User: What chemical problem does this site on a Lactococcin 972 family bacteriocin from Lachnospiraceae pose for a nanobody?

Advisor: It is largely loops, with small hydrophobic patches among polar groups, so a binder has to cover the former while satisfying the latter. All structures and binding changes here are computed, not measured.

User: Here are the sequences, numbered sequentially, without antibody numbering.

Target: MTKGINKRLKKSISLAVTSIMVTLSISTTAFASPVFYTSEEGIGIEVNNSVGDVQTRAVIEGDKVSVLGGTLWATWNNGVTFRANYDHSYKVHRCSATNDHETRMRSEWASPGVRAISPWLSQTLSNNKVWASTEE

Starting nanobody: QVQLQESGGGLVQAGGSLRLSCAASGSISDFYRLGWYRQAPGKQRELVAVIYGEYIDYADSVKGRFTISRDNAKNTVYLQMDSLRPEDTAVYYCNAFRHVTNIDIYWGQGTQVTVSS

Folding the sequences together gives this model.
Amino acid sequence: MTKGINKRLKKSISLAVTSIMVTLSISTTAFASPVFYTSEEGIGIEVNNSVGDVQTRAVIEGDKVSVLGGTLWATWNNGVTFRANYDHSYKVHRCSATNDHETRMRSEWASPGVRAISPWLSQTLSNNKVWASTEE
Amino acid sequence: QVQLQESGGGLVQAGGSLRLSCAASGSISDFYRLGWYRQAPGKQRELVAVIYGEYIDYADSVKGRFTISRDNAKNTVYLQMDSLRPEDTAVYYCNAFRHVTNIDIYWGQGTQVTVSS
């Protein structure tokens, strides 16, 4: 049993170290910081529109990113529309969503501690982005 | 409430053609967006072709080979697929909405397209 466990653990560690330990290293390299964009809408990120959503009408929150001292992220609806969310604890702030057809959905300005939320926007094939802006 | 039903999928050899249909249970004339998505095993669902406002757009992988169209009189959206490749193998889903709100976004059940070499 102990020898069998050691052999299976070595196999599992060898297979798991080949798969798991290499994949753990790959996992850390597979999650890079997003590319930041600048425009009149502020500081933004491109958002993934490829959500493996098996549920119709599902609402999925995207990854949260620190921007201008606040937290920016997208919400996806049905994997086909998205909106921006932006939290900031001490500045007046706003967010917006844009796509490849130059459509812009901008939130109202929000007070510190109040979440800014843009209207929904249809995804396009590329250049789906969410943006954050603050007042000084 | 609108229901969408895809048809026209099947098995086809590489280089062949298929025409997918998406029949709606009600009028599509006031829909803002009509589109086709596909999902291959182990992959995320991807947008393939869309009629969106005044635009028609295609994913780069299908440009020149696929054509989306609509027939408002028949309440039907089509995807003509020519020069099919094995990498086009997927379940194809029809999607449509009038507004970006949740209650006006509709999905079909999907139709399988399998392209063999």

With this as the template, is T101->G in CDR3 neutral for binding?

Advisor: Yes, it is predicted to be about neutral. The threonine only grazes target N77 and glycine makes no lasting contact, so there is probably little to lose.

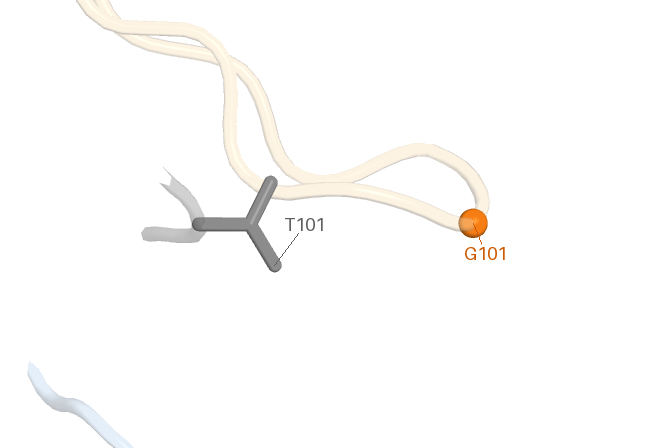
T101->G with the old binder overlaid and no target residue near enough to draw; close-ups show old side chains gray, new ones orange and target residues blue. The close-ups each come from a single predicted structure, whose polar contacts are dashed; a bond that most other predictions lack is treated as absent in the text.

User: After I105->Q in CDR3, is binding more or less avid?

Advisor: Less avid, the prediction suggests. Isoleucine rests against target N78 and V80, which glutamine merely brushes, and binder W107 loses its hydrogen bond to target N78. A polar amide probably covers the valine poorly.

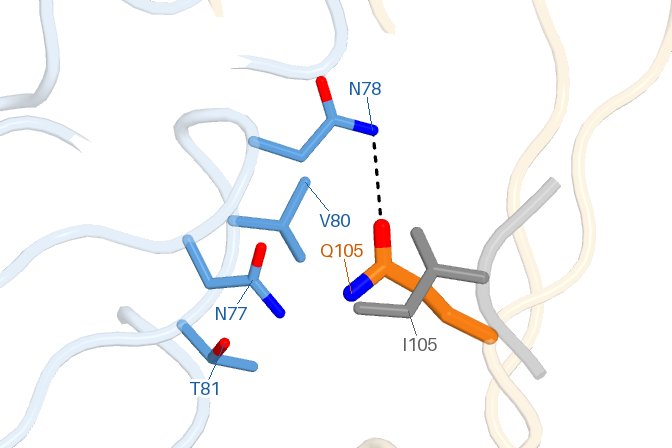
I105->Q beside target N77, N78, V80 and T81.

User: Could F31->L in CDR1 weaken the interaction?

Advisor: Yes, it is predicted to. Neither residue holds a target contact, so the effect may come through loop shape. Binder D57 loses its hydrogen bond to target H101 and lies near the like charge of target D100.

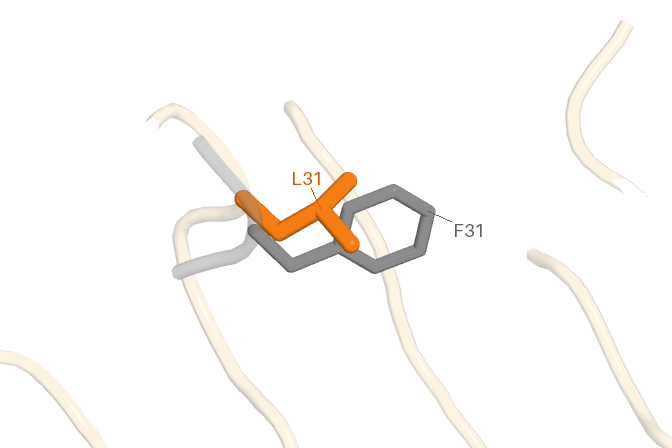
F31->L, with no target residue near enough to draw.

User: What is the expected outcome of A59->G + N102->Y + Y106->P?

Advisor: Probably greatly diminished binding, with no reliable pose. In the template, A59 in CDR2 skims target L125, while in CDR3, N102 skims target N77 and Y106 has no stable contact. Glycine and proline may disturb the backbone, but no mutation can be singled out.

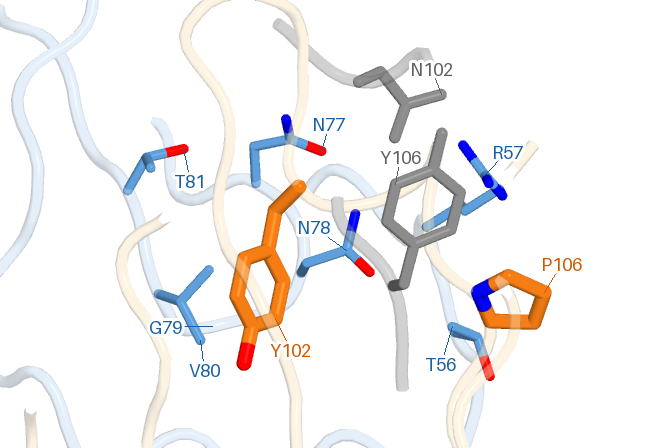
N102->Y + Y106->P, overlaid on the template's pose near target N77, N78 and V80.

User: Any binding penalty from Y52->E + V100->N + T101->G?

Advisor: None; the prediction is a bonus, and this variant becomes the template. In CDR2, Y52 lay against target H101 and T124, whereas glutamate hydrogen-bonds to target H101 and S122. Binder Y55 also gains a hydrogen bond to that histidine's backbone. In CDR3, N100 gives up valine's contacts with target W120 and S122, and G101 grazes W120. A carboxylate plausibly suits these polar partners, though the mutations share the credit.

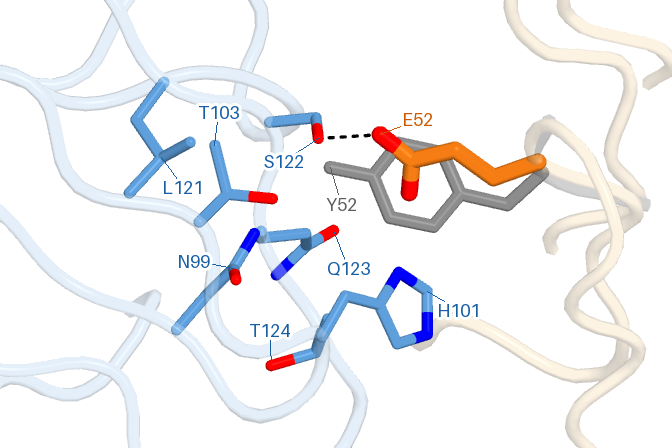
Y52->E among target H101, S122 and T124.

User: Is the binder improved by Y32->T + R33->G + N95->T?

Advisor: It appears not; predicted binding is far worse, and no pose is trustworthy. In CDR1, R33 had met target S122 and hydrogen-bonded to the backbone of Q123, which glycine has no side chain to reach. Binder Y32 and N95 made only glancing contacts, but may contribute to the loss.

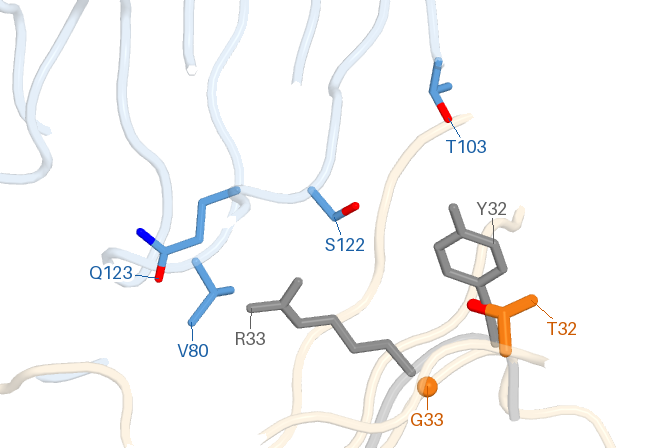
R33->G + Y32->T, overlaid on the template's pose near target S122 and Q123.

User: Is R33->N + F97->W + N102->R a neutral change?

Advisor: No, it is predicted to be severely detrimental, with no dependable pose. Asparagine may be too short for R33's backbone bond, and tryptophan may crowd the spot where F97, in CDR3, meets target T81 and S122. Binder N102 had only light contacts.

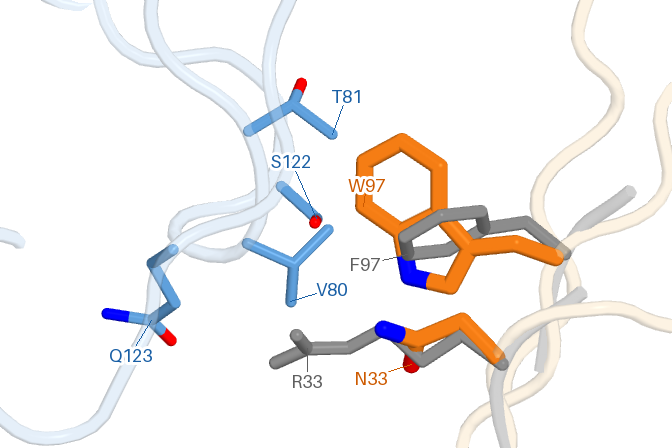
F97->W + R33->N, overlaid on the template's pose near target V80, T81, S122 and Q123.

User: Does F97->L make binding more or less avid?

Advisor: More avid, by prediction, so it enters the template. Phenylalanine lay against target T81 and S122; leucine settles against target V80, a natural aliphatic partner. The pose shifts, bringing binder I103 onto target T81 and binder W107 onto target R57, although binder E52 loses its bond to target H101. The smaller side chain may let the surfaces seat better.

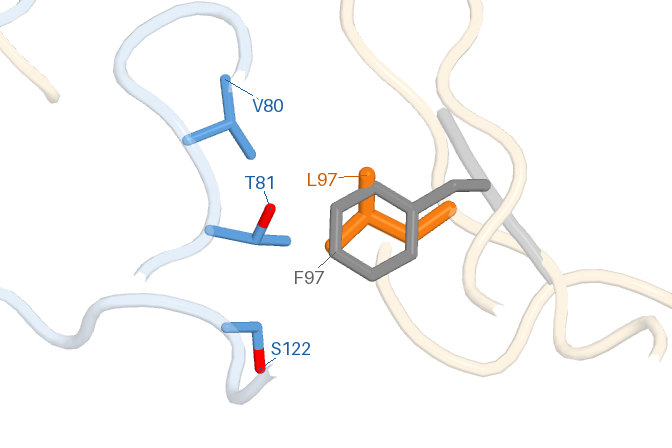
F97->L beside target V80, T81 and S122.

User: Could A59->M weaken the interaction?

Advisor: Unlikely; it is predicted to strengthen it, and is carried forward. Both residues only brush target L125, so local contact doesn't explain the gain. Elsewhere, binder E52 regains its bond to target H101, and framework Q39 and R45 meet target D53 and V54, respectively.

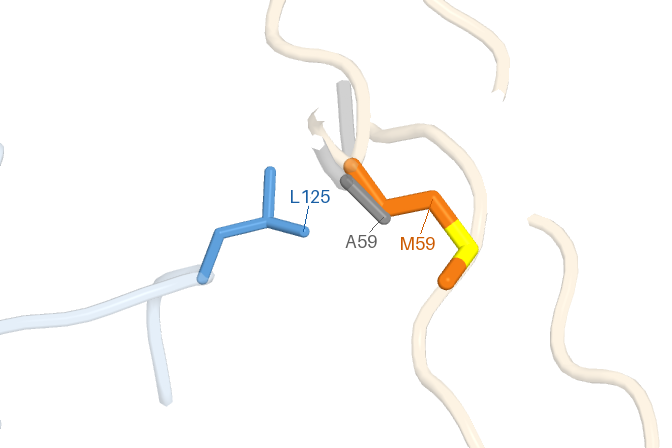
A59->M near target L125.

User: What is expected from M59->S?

Advisor: Probably diminished binding. Serine also skims target L125, but binder E52's bond to target H101 disappears. That bond was absent with alanine just before, so methionine may support CDR2 indirectly.

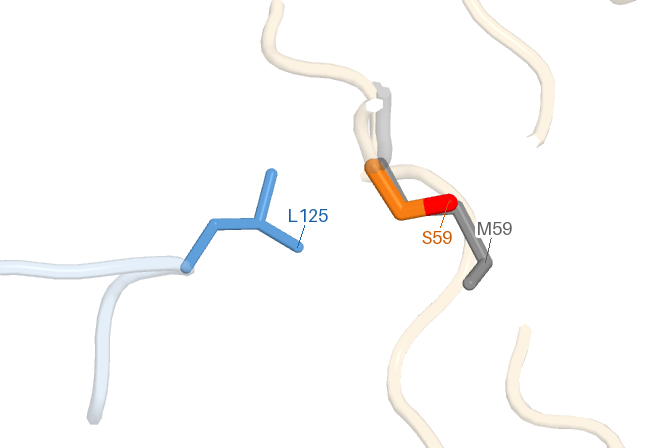
M59->S near target L125.

User: Any penalty from Y32->H + M59->L + I103->R?

Advisor: Yes, a predicted penalty. Binder L59 sits more snugly against target L125, and binder N102 gains hydrogen bonds. But H32 loses tyrosine's contact with target S122, R103 loses isoleucine's with target T81 and W120, and binder L97 leaves target V80. The lost packing seems to outweigh the gains.

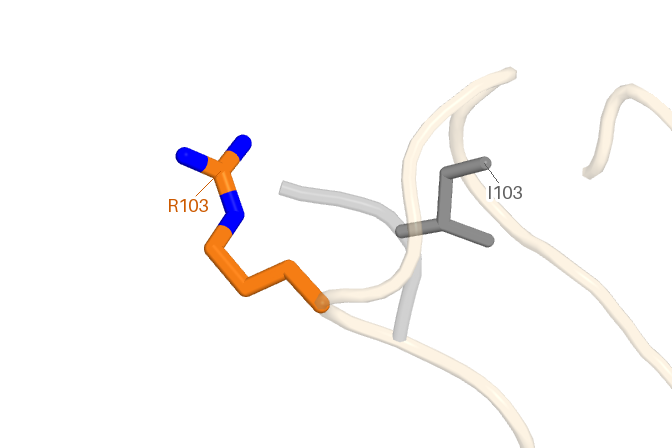
I103->R with the old binder overlaid and no target residue near enough to draw.

User: Does L97->I improve the binder?

Advisor: It appears not; modelled binding worsens. Leucine nestles against target V80, while isoleucine only grazes V80, T81 and S122. As they are isomers, shape is the likely cause: isoleucine branches closer to the backbone.

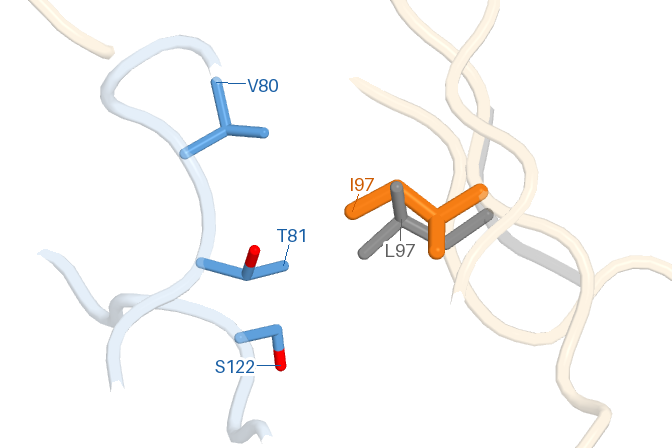
L97->I beside target V80, T81 and S122.

User: Is Y55->L in CDR2 neutral?

Advisor: No, it is predicted to be detrimental. Leucine still touches target H101, but has no hydroxyl to bond with its backbone. That lost hydrogen bond probably accounts for the drop.

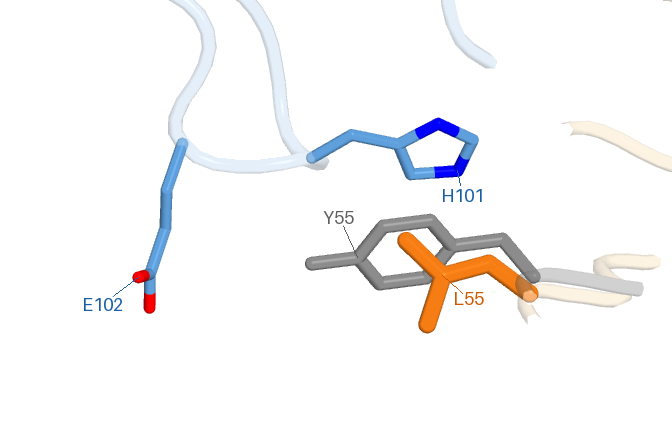
Y55->L beside target H101 and E102.

User: After Y32->H + R33->S + E52->Y, is binding more or less avid?

Advisor: Much less avid in the prediction. H32 only skims target S122, S33 loses the bond to target Q123's backbone, and Y52 touches target H101 and T124 without glutamate's hydrogen bond. Framework Y37 also loses packing against target V80 and Q123. These losses may add up.

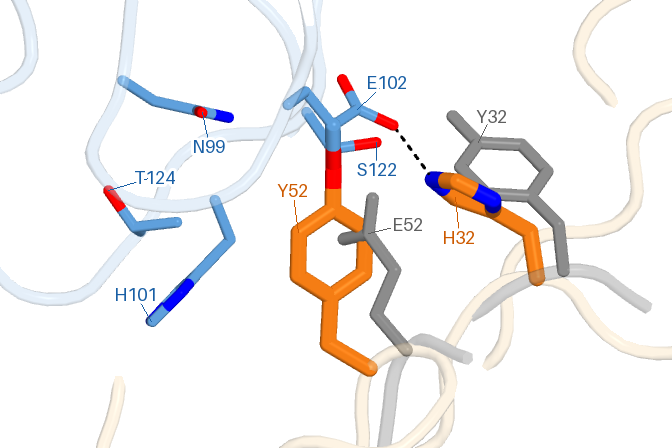
E52->Y + Y32->H near target H101, S122 and T124.

User: Could Y55->H weaken the interaction?

Advisor: Yes, the model says it likely does. Histidine stays against target H101 but misses its backbone, and binder E52's bond to that residue goes too. A shorter polar ring apparently lacks tyrosine's reach.

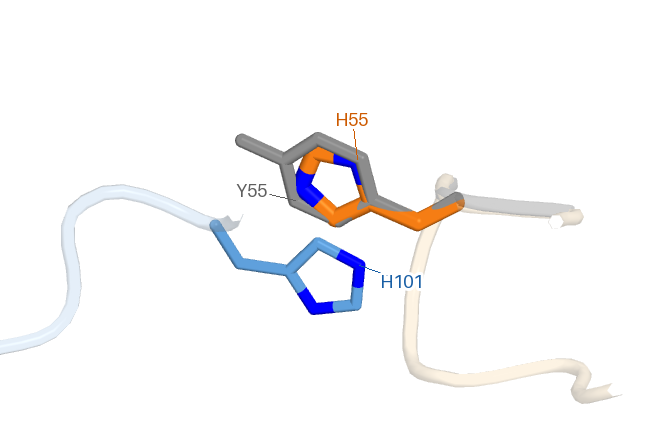
Y55->H beside target H101, with the old binder overlaid.

User: What outcome is expected from Y32->N + D57->L + I105->F?

Advisor: Probably far weaker binding, without a credible pose. In the template, Y32 touches target S122, D57 in CDR2 hydrogen-bonds to target H101, and I105 lies against target N77 and N78. Leucine cannot make that bond and phenylalanine may be too bulky, but their effects can't be separated.

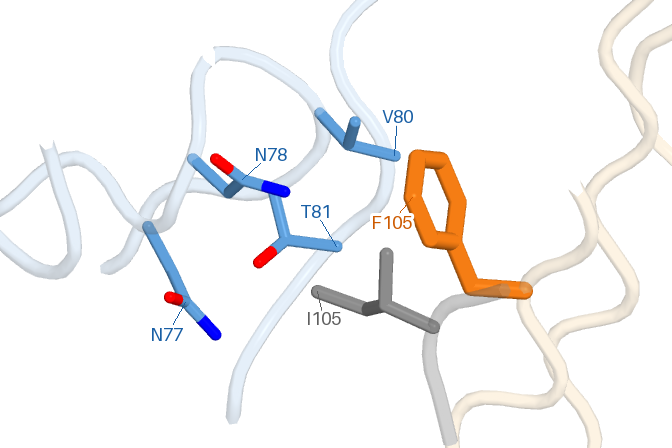
I105->F beside target N77, N78, V80 and T81.

User: Any penalty from Y55->H + M59->A + R98->L?

Advisor: Yes, a large one is predicted. H55 again lacks the bond to target H101's backbone, and A59 undoes an earlier gain while still grazing target L125. Position 98 in CDR3 has no lasting target contact either way, so its share is unclear.

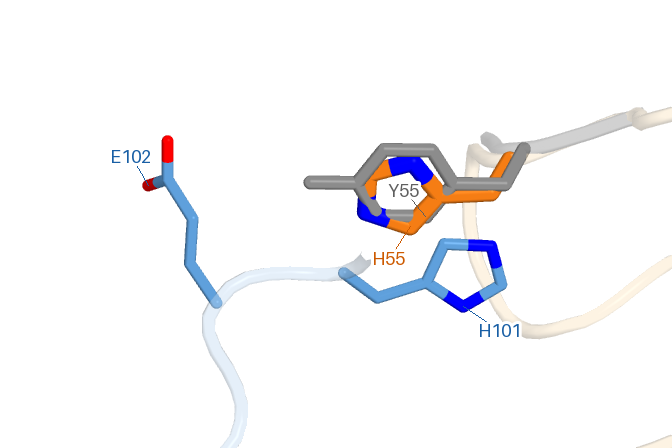
Y55->H beside target H101 and E102.

User: Is the binder improved by R33->K + Y55->M + D57->N?

Advisor: It appears not; predicted binding falls sharply. Lysine keeps the bond to target Q123's backbone and adds one to target S122. However, M55 and N57 both lose their hydrogen bonds to target H101, and N57 loosens against target L125, which points tentatively to CDR2.

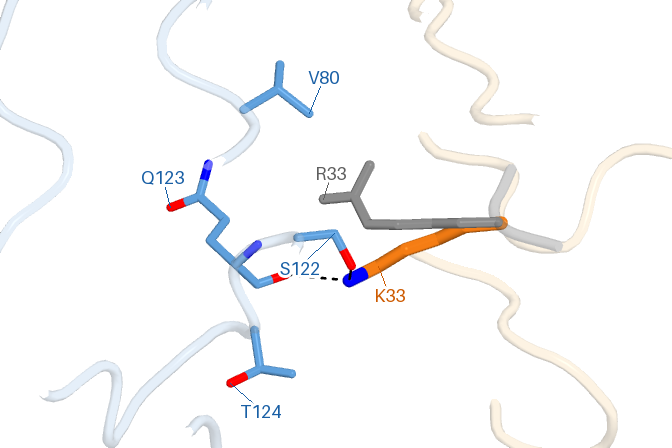
R33->K beside target V80, S122, Q123 and T124.

User: Which design comes out best overall?

Advisor: The one carrying Y52->E + A59->M + F97->L + V100->N + T101->G. It is predicted to bind far better than the start, with a confidently modelled interface.

Final nanobody: QVQLQESGGGLVQAGGSLRLSCAASGSISDFYRLGWYRQAPGKQRELVAVIEGEYIDYMDSVKGRFTISRDNAKNTVYLQMDSLRPEDTAVYYCNALRHNGNIDIYWGQGTQVTVSS

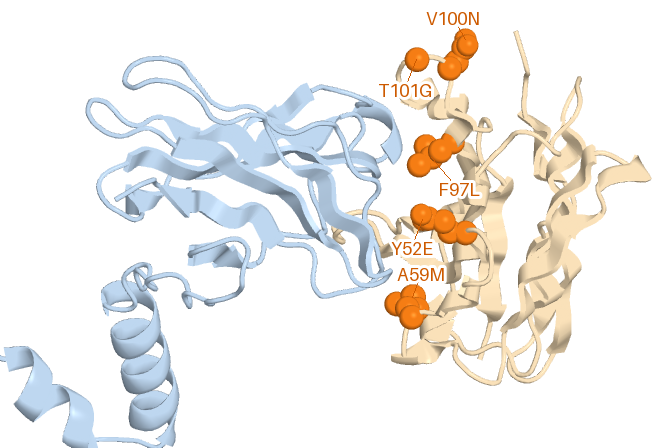
The final complex, with the target pale blue, the binder pale orange and side chains that differ from the start as orange spheres.

User: What does this target want from a binder?

Advisor: The predictions favor hydrogen-bond partners around target H101: tyrosine at binder 55 and, on evidence from combined mutations, carboxylates at 52 and 57. A long donor at binder 33 reaches target Q123's backbone, with binder Y32 against target S122.

They also favor well-fitted aliphatic side chains in CDR3: leucine at 97 against target V80, and isoleucine at 103 and 105 against target T81/W120 and N77/N78. Methionine at binder 59 helps, perhaps indirectly. Framework Y37, Q39, R45, L47 and W107 supply much of the remaining interface, though none is tested by mutation.

The things to avoid are stripping hydrogen bonds from target H101, phenylalanine or isoleucine at binder 97, glutamine at 105 and probably short side chains at 33. Even replacing binder F31, which makes no steady contact, can carry a predicted cost.